A binder for this site on the cytidine deaminase from Halobacteriales faced a mixed chemical problem: the surface was crowded with acidic side chains, yet it also exposed nonpolar patches along its strands and near its C-terminus. All structures and binding effects described here were computed, and none was tested experimentally.

The target sequence was: MDDLIEAAREIQAEAHVPYSEYLVGAALRTADGTVYVGCNIENANYSNSLHAEEVAIAEAVKEGHREFDALAVSSARRDGVTPCGMCRQTLAEFCDDEMPVYCDEGEADDGSAEVSAYALGELLPNTITEEMLE

The starting design, a 91-residue minibinder, was: GEALLREIQRNMDALERNIDLADDDDRREIFELLRTLEKIERKVREIIREAREGHGEHAEERRKMMRRVQNYAEVIFVRAEMAVKRIARRN

Here is the predicted structure of the unmutated complex.
Amino acid sequence: MDDLIEAAREIQAEAHVPYSEYLVGAALRTADGTVYVGCNIENANYSNSLHAEEVAIAEAVKEGHREFDALAVSSARRDGVTPCGMCRQTLAEFCDDEMPVYCDEGEADDGSAEVSAYALGELLPNTITEEMLE
Amino acid sequence: GEALLREIQRNMDALERNIDLADDDDRREIFELLRTLEKIERKVREIIREAREGHGEHAEERRKMMRRVQNYAEVIFVRAEMAVKRIARRN
């Protein structure tokens, strides 16, 4: 978990965000352990900007990956940013409802990451993740 | 499966040790996490039992279900860890 958050933190420095100045990075781990990263890329039409999560999954899918173990998302504000609605739908095409999504809240006193953790399905409309425990 | 059961128990024990130190919001979260960990534990034991009784025909389905359960358990383990750290920081 800490390694994935750190990858998301590092890549956000490469973001192109002249309009919002809101740096976002994402790190996506595949089932075989490979990590793909992405950062947000803004343009003047804000609704058409590329999101960090989609950049990460696009690279992974382009390289043949179809199964994923975890996603971390981090903003420079360490504000627990979650994937946006469109990113959630894209992730849902490939990722199980139970896939962990770690959203960076910053650091604890001991230097370890503080996160808000979700199952991907909890972030999607009309999904109930605990039903698989029945 | 057995390693997952041990980790579930470790998390439940850590949460239980912190109930009396928690404020009302954190205590509510602890009880929800404990409820969910109990459900996860039951499901893990069910999958292990079925694997011992099976003939291999459903082995792939059981492996996929165990992976799903383990992924969800990881979410709950992180939530439990964050709750315990938050309570320790306040006390």
């Amino acid at each position: 978990m800490d390694d994935l958050i750190e990858a998301a933190r590092e890549i956000q420095a490469e973001a192109h965000v002249p309009y919002s100045e809101y740096l976002v990075g994402a790190a996506l781990r595949t089932a075989d352990g490979t990590v793909y990263v992405g950062c947000n890329i803004e343009n003047a039409n804000y609704s058409n900007s590329l999101h960090a999560e989609e950049v990460a999954i696009a690279e992974a899918v382009k390289e043949g990956h179809r199964e994923f173990d975890a996603l971390a998302v981090s903003s420079a504000r360490r504000d627990g940013v979650t994937p946006c609605g469109m990113c959630r739908q894209t992730l849902a095409e490939f990722c199980d409802d139970e896939m962990p999504v770690y959203c960076d809240e910053g650091e604890a006193d001991d230097g370890s990451a503080e996160v808000s953790a979700y199952a991907l399905g909890e972030l999607l409309p009309n999904t109930i993740t605990e039903e698989m425990l029945e | 499966g057995e390693a997952l059961l041990r980790e579930i128990q470790r998390n439940m024990d850590a949460l239980e040790r912190n109930i009396d130190l928690a404020d009302d919001d954190d205590r509510r979260e602890i009880f929800e996490l404990l409820r969910t960990l109990e459900k996860i534990e039951r499901k893990v034991r069910e999958i292990i039992r079925e694997a011992r009784e099976g003939h291999g025909e459903h082995a792939e389905e059981r492996r996929k279900m165990m992976r799903r359960v383990q992924n969800y358990a990881e979410v709950i383990f992180v939530r439990a860890e964050m709750a315990v750290k938050r309570i320790a920081r306040r006390n």

The binder's second helix met the target's C-terminal stretch, with K39 pairing with target E130, and I40 and K43 resting on target L133. Its third helix crossed the strands, laying V75 against target P100, A117, Y118 and A119. Each step modified the best design so far, the baseline; substitutions always refer to the binder.

The first step, M65Y + N71F + R79Y, greatly reduced predicted engagement. In the third helix, M65 had grazed target M132, N71 had rested on target E98 and P100, and R79 had bonded to target E122 and the A117 backbone. The variant had no reliable pose. Three aromatic rings may have been hard to accommodate, but none could be blamed individually.

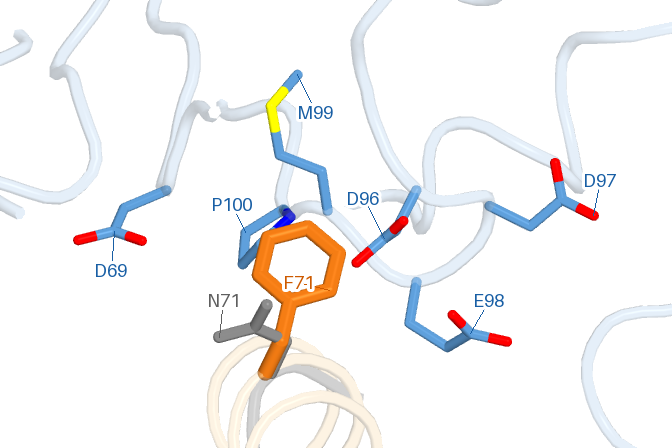
N71F laid onto the earlier pose near target D96, E98 and P100, with the old side chain gray, the new one orange and target residues blue. Throughout, dashed lines are the polar contacts of just the one model drawn; the discussion ignores those that don't recur across predictions.

From what the model said, L21K + N71R + E74N likely enhanced binding, and it became the baseline. R71 kept the contacts with target E98 and P100, adding salt bridges to D69 and D96, a hydrogen bond to the F68 backbone and packing against M99. A long cation among carboxylates was the plausible source of the gain, though it was not tested alone. Binder K21 stayed off the interface, and N74, like the glutamate before it, only brushed target P100 and Y102.

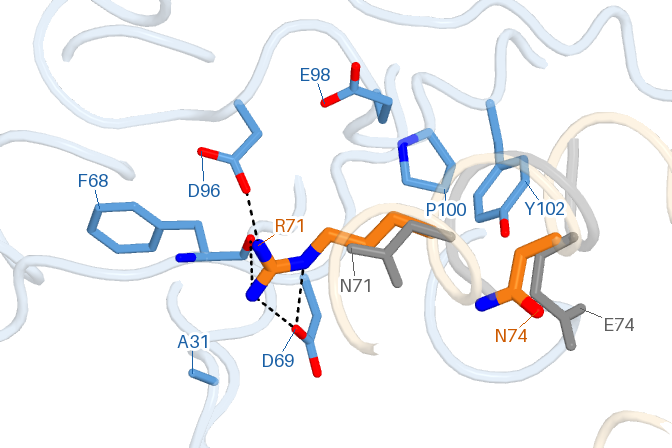
N71R and E74N with target F68, D69, D96, E98, P100 and Y102.

Against this baseline, K39R + R52E + K85R lost on predicted affinity. R39 kept the bridge to target E130 and also reached L133, R85 retained the lysine's hydrogen bonds to target S112 and A113, and position 52 had no stable contact either way. The contacts did not explain the loss.

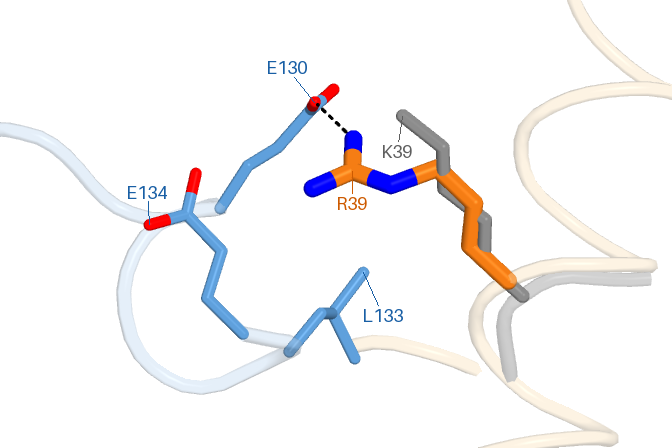
K39R with target E130, L133 and E134.

In silico, K39R + E57A + V84L raised affinity, and all three were carried forward. This time R39 bridged both target E130 and E134 while lying against L133, and binder R71 picked up target E67. Neither A57, in a loop, nor L84, in the third helix, engaged the target. Since K39R had now appeared in both a loss and a gain, its companions evidently mattered.

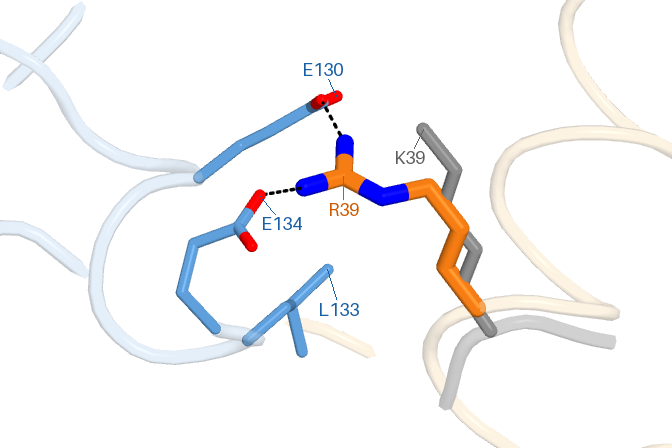
K39R alongside target E130, L133 and E134.

With E16R, computed affinity held steady, and the baseline stayed. This first-helix position made no lasting target contact before or after, so reversing a charge away from the interface apparently bought nothing.

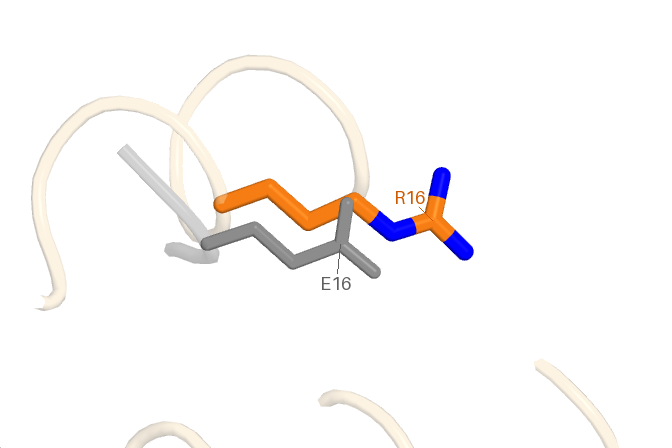
E16R, with no target residue close enough to be drawn.

The K43S + V75I + R79L form was predicted to grip the target far less tightly. No dependable pose emerged. Serine shortened the side chain that had lain on target L133, isoleucine enlarged the one seated against P100 and A117 to A119, and leucine could not reproduce R79's bonds to target E122 and the A117 backbone. Any of these could have contributed.

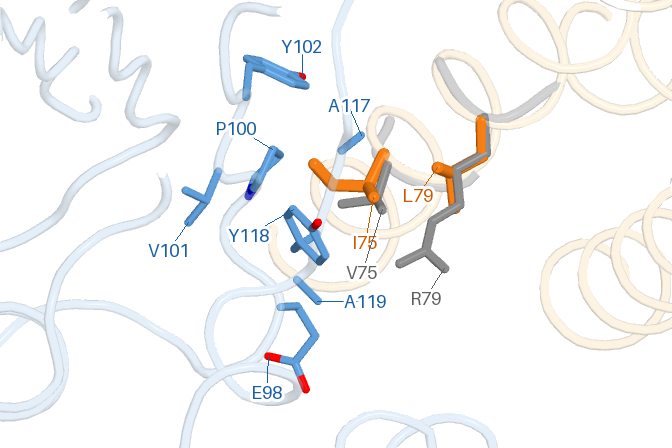
V75I and R79L laid onto the earlier pose near target P100, A117, Y118 and A119.

Modelled engagement fell sharply with R39W + R71Y + Y72H, which could not be placed with confidence. Both arginines had paired with target carboxylates, which neutral aromatic rings cannot do. Binder Y72 had spanned target E98, A119, M132 and L133 and hydrogen-bonded to E130. The lost charges were a reasonable suspect, but the effects were entangled.

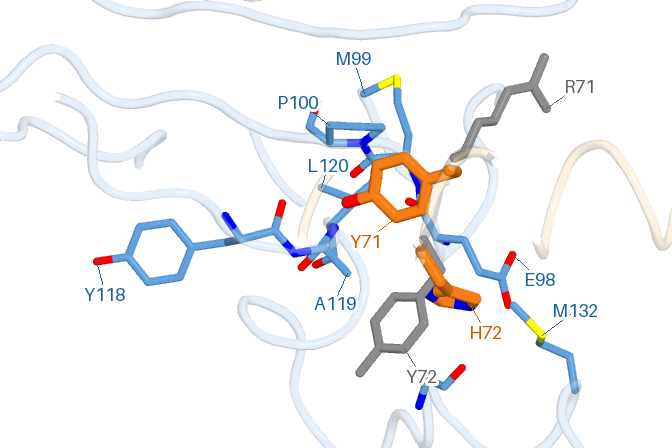
R71Y and Y72H laid onto the earlier pose near target E98, P100, A119 and M132.

The model indicated that R67K + Y72H + V75T likely diminished binding by a wide margin. The pose shifted. Binder K67 preserved the salt bridge to target E67, but H72 touched only E98, and T75 kept A117 and Y118 while losing P100 and A119. Threonine is about the size of valine, so its hydroxyl may have been unwelcome on this nonpolar patch.

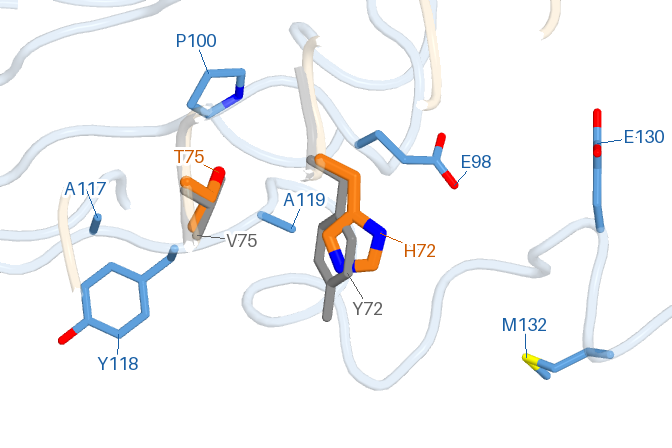
Y72H and V75T with target E98, P100, A117, Y118 and A119.

R39Q + R67P + V69Y lost heavily to the baseline on predicted affinity. Q39 still touched target L133 but formed no salt bridges, and P67 gave up target E67, as did binder R71. Y69 reached beyond valine's contact with target M132 to its backbone and to L133, while binder I40 lost L133. The ring may have crowded that spot, and proline may have distorted the third helix.

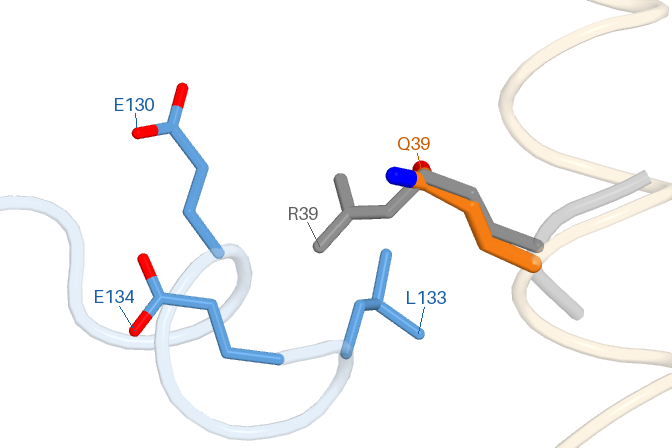
R39Q with target E130, L133 and E134.

In silico, R39A + K43R + R89M lowered affinity severely and left no credible pose. Alanine removed the side chain bridging target E130 and E134, methionine removed the charge paired with target E114, and arginine replaced the lysine on L133. Weaker charge complementarity at both ends of the interface was one possible reading.

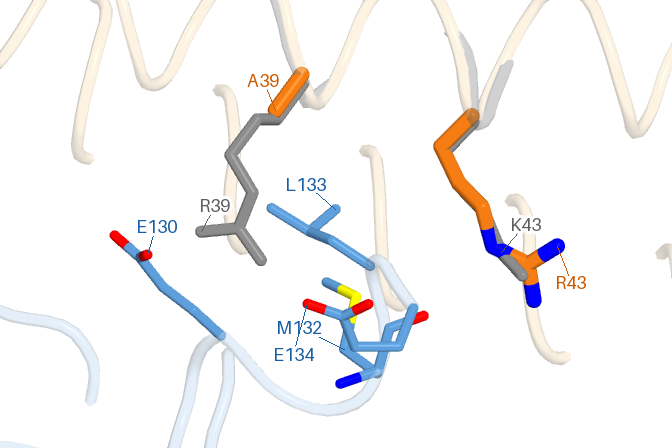
K43R and R39A laid onto the earlier pose near target E130, M132, L133 and E134.

For Y72H alone, predicted affinity was about unchanged, and tyrosine was retained. Histidine kept only target E98, losing A119, E130, M132 and L133; nearby, binder K43 left L133, and R68 exchanged M132 for D96. Tyrosine's broad footprint thus seemed dispensable, suggesting that the earlier losses involving Y72H arose from its partners or from the combinations.

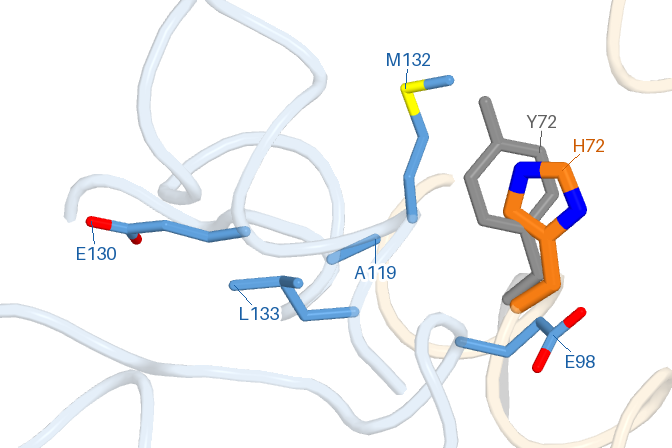
Y72H with target E98, A119, E130, M132 and L133.

The V75Q + K85P + R89M form was expected to hold the target much more weakly. Its pose was unresolved. Glutamine put a longer, polar group where valine had covered target P100 and A117 to A119. Proline removed the side chain bonded to target S112 and risked kinking the helix, while methionine again forfeited the pairing with target E114.

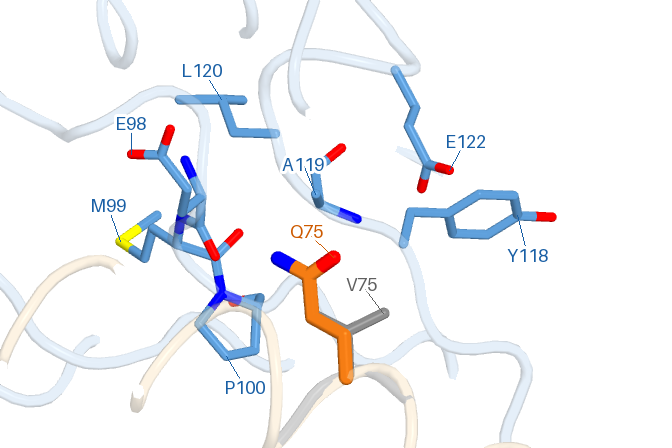
V75Q laid onto the earlier pose near target P100, Y118 and A119.

R39K + I48L + G56D gave computed engagement comparable to the baseline and was not adopted. Lysine kept target E130 but lost E134 and L133, while binder T36 gained a hydrogen bond to E130 and Y72 slipped off M132. Positions 48 and 56 remained outside the interface. Arginine's extra reach therefore appeared to count for little here.

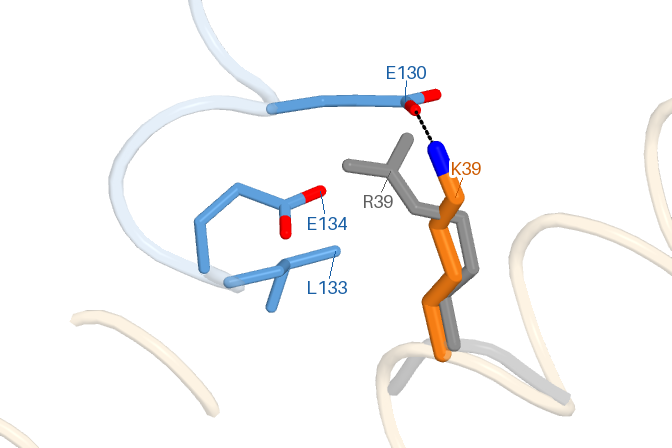
R39K with target E130, L133 and E134.

According to the model, R39L + I40T + K85E likely weakened binding drastically, and no trustworthy pose was found. Leucine could not pair with target E130 or E134, and threonine made the contact with L133 smaller and more polar. Glutamate, replacing the lysine bonded to target S112, may have been repelled by nearby E114.

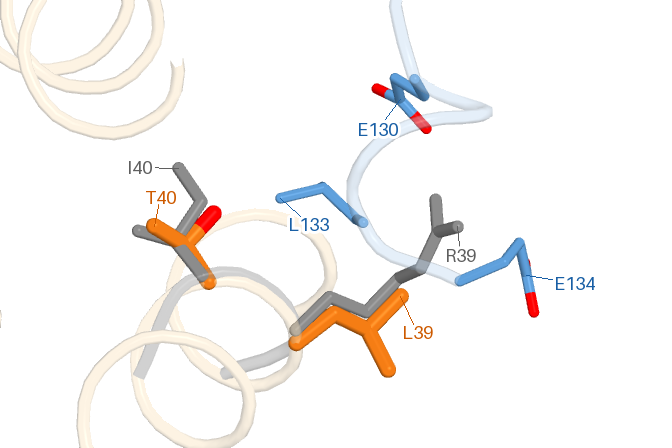
R39L and I40T laid onto the earlier pose near target E130, L133 and E134.

T36V + R39K + Y72H roughly tied with the baseline on predicted affinity and was set aside. Position 36 lost its faint touch on target E130, K39 made no stable contact, and H72 again met only target E98. With no E130 contact from any of them, that carboxylate looked less important than its many partners had implied.

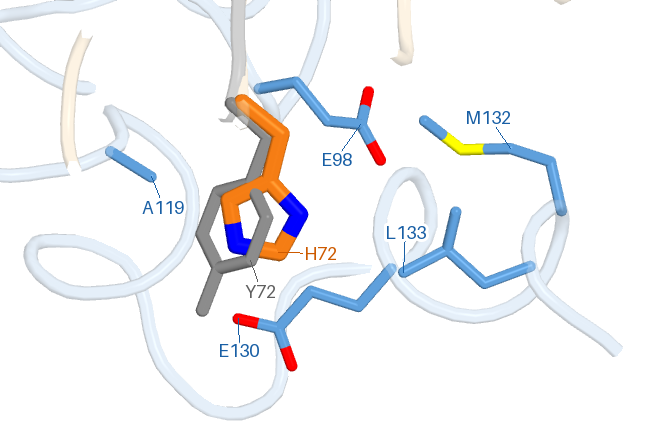
Y72H beside target E98, A119, E130, M132 and L133.

In silico, V69A raised affinity, and it became the baseline. Valine had rested on target M132; alanine instead met L133, as did binder M65. Binder R39 traded its E130 salt bridge and L133 contact for packing against E130 and a hydrogen bond to the M132 backbone, while R68 left M132. This lone substitution earned the credit, perhaps because a smaller side chain let the target's tail settle against the helices.

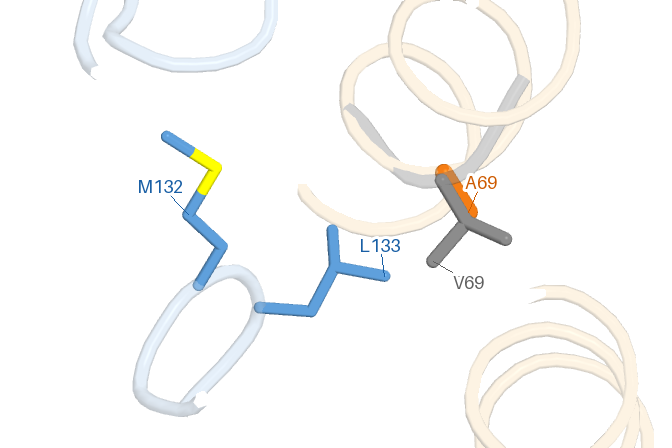
V69A with target M132 and L133.

With R39E + I40L + R79P, predicted affinity declined steeply, and the binder had no convincing pose. Glutamate could not donate R39's hydrogen bonds to the backbone of target T129, E130 and M132, and leucine reshaped the contact with L133. Proline removed R79's links to target A117 and E122 and probably strained the helix.

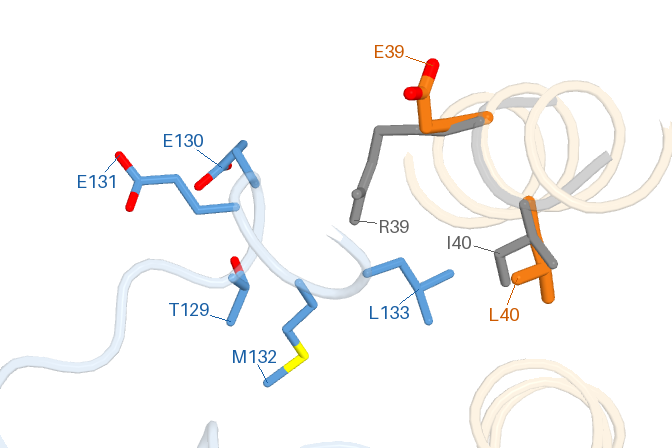
R39E and I40L laid onto the earlier pose near target T129, E130, M132 and L133.

The best design overall was the V69A baseline, carrying L21K + K39R + E57A + V69A + N71R + E74N + V84L. It had a confidently modelled interface and was predicted to bind far better than the start.

Its sequence was: GEALLREIQRNMDALERNIDKADDDDRREIFELLRTLERIERKVREIIREAREGHGAHAEERRKMMRRAQRYANVIFVRAEMALKRIARRN

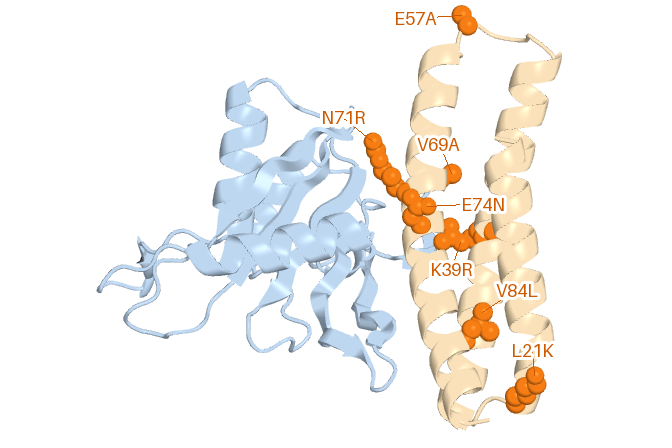
The final complex, with the target pale blue, the binder pale orange and side chains that differ from the start as orange spheres.

Taken together, the predictions favored cations facing the target's acidic groups, notably binder R71 among target E67, D69 and D96. Binder R67, R68, R79 and R89 supplied further bridges to target E67, E98, E122 and E114, respectively. Position 39 accepted arginine or lysine before V69A, and position 72 tolerated histidine in place of tyrosine.

The predictions also favored compact nonpolar packing: binder V75 against target P100 and A117 to A119, and a small alanine at 69, joined by I40, K43 and M65, around target L133. The things to avoid were prolines in the third helix, neutral or acidic replacements for interface cations, and bulkier or polar residues at 69 and 75. Those warnings came from combined substitutions, so they were less secure than the predicted benefit of alanine at 69.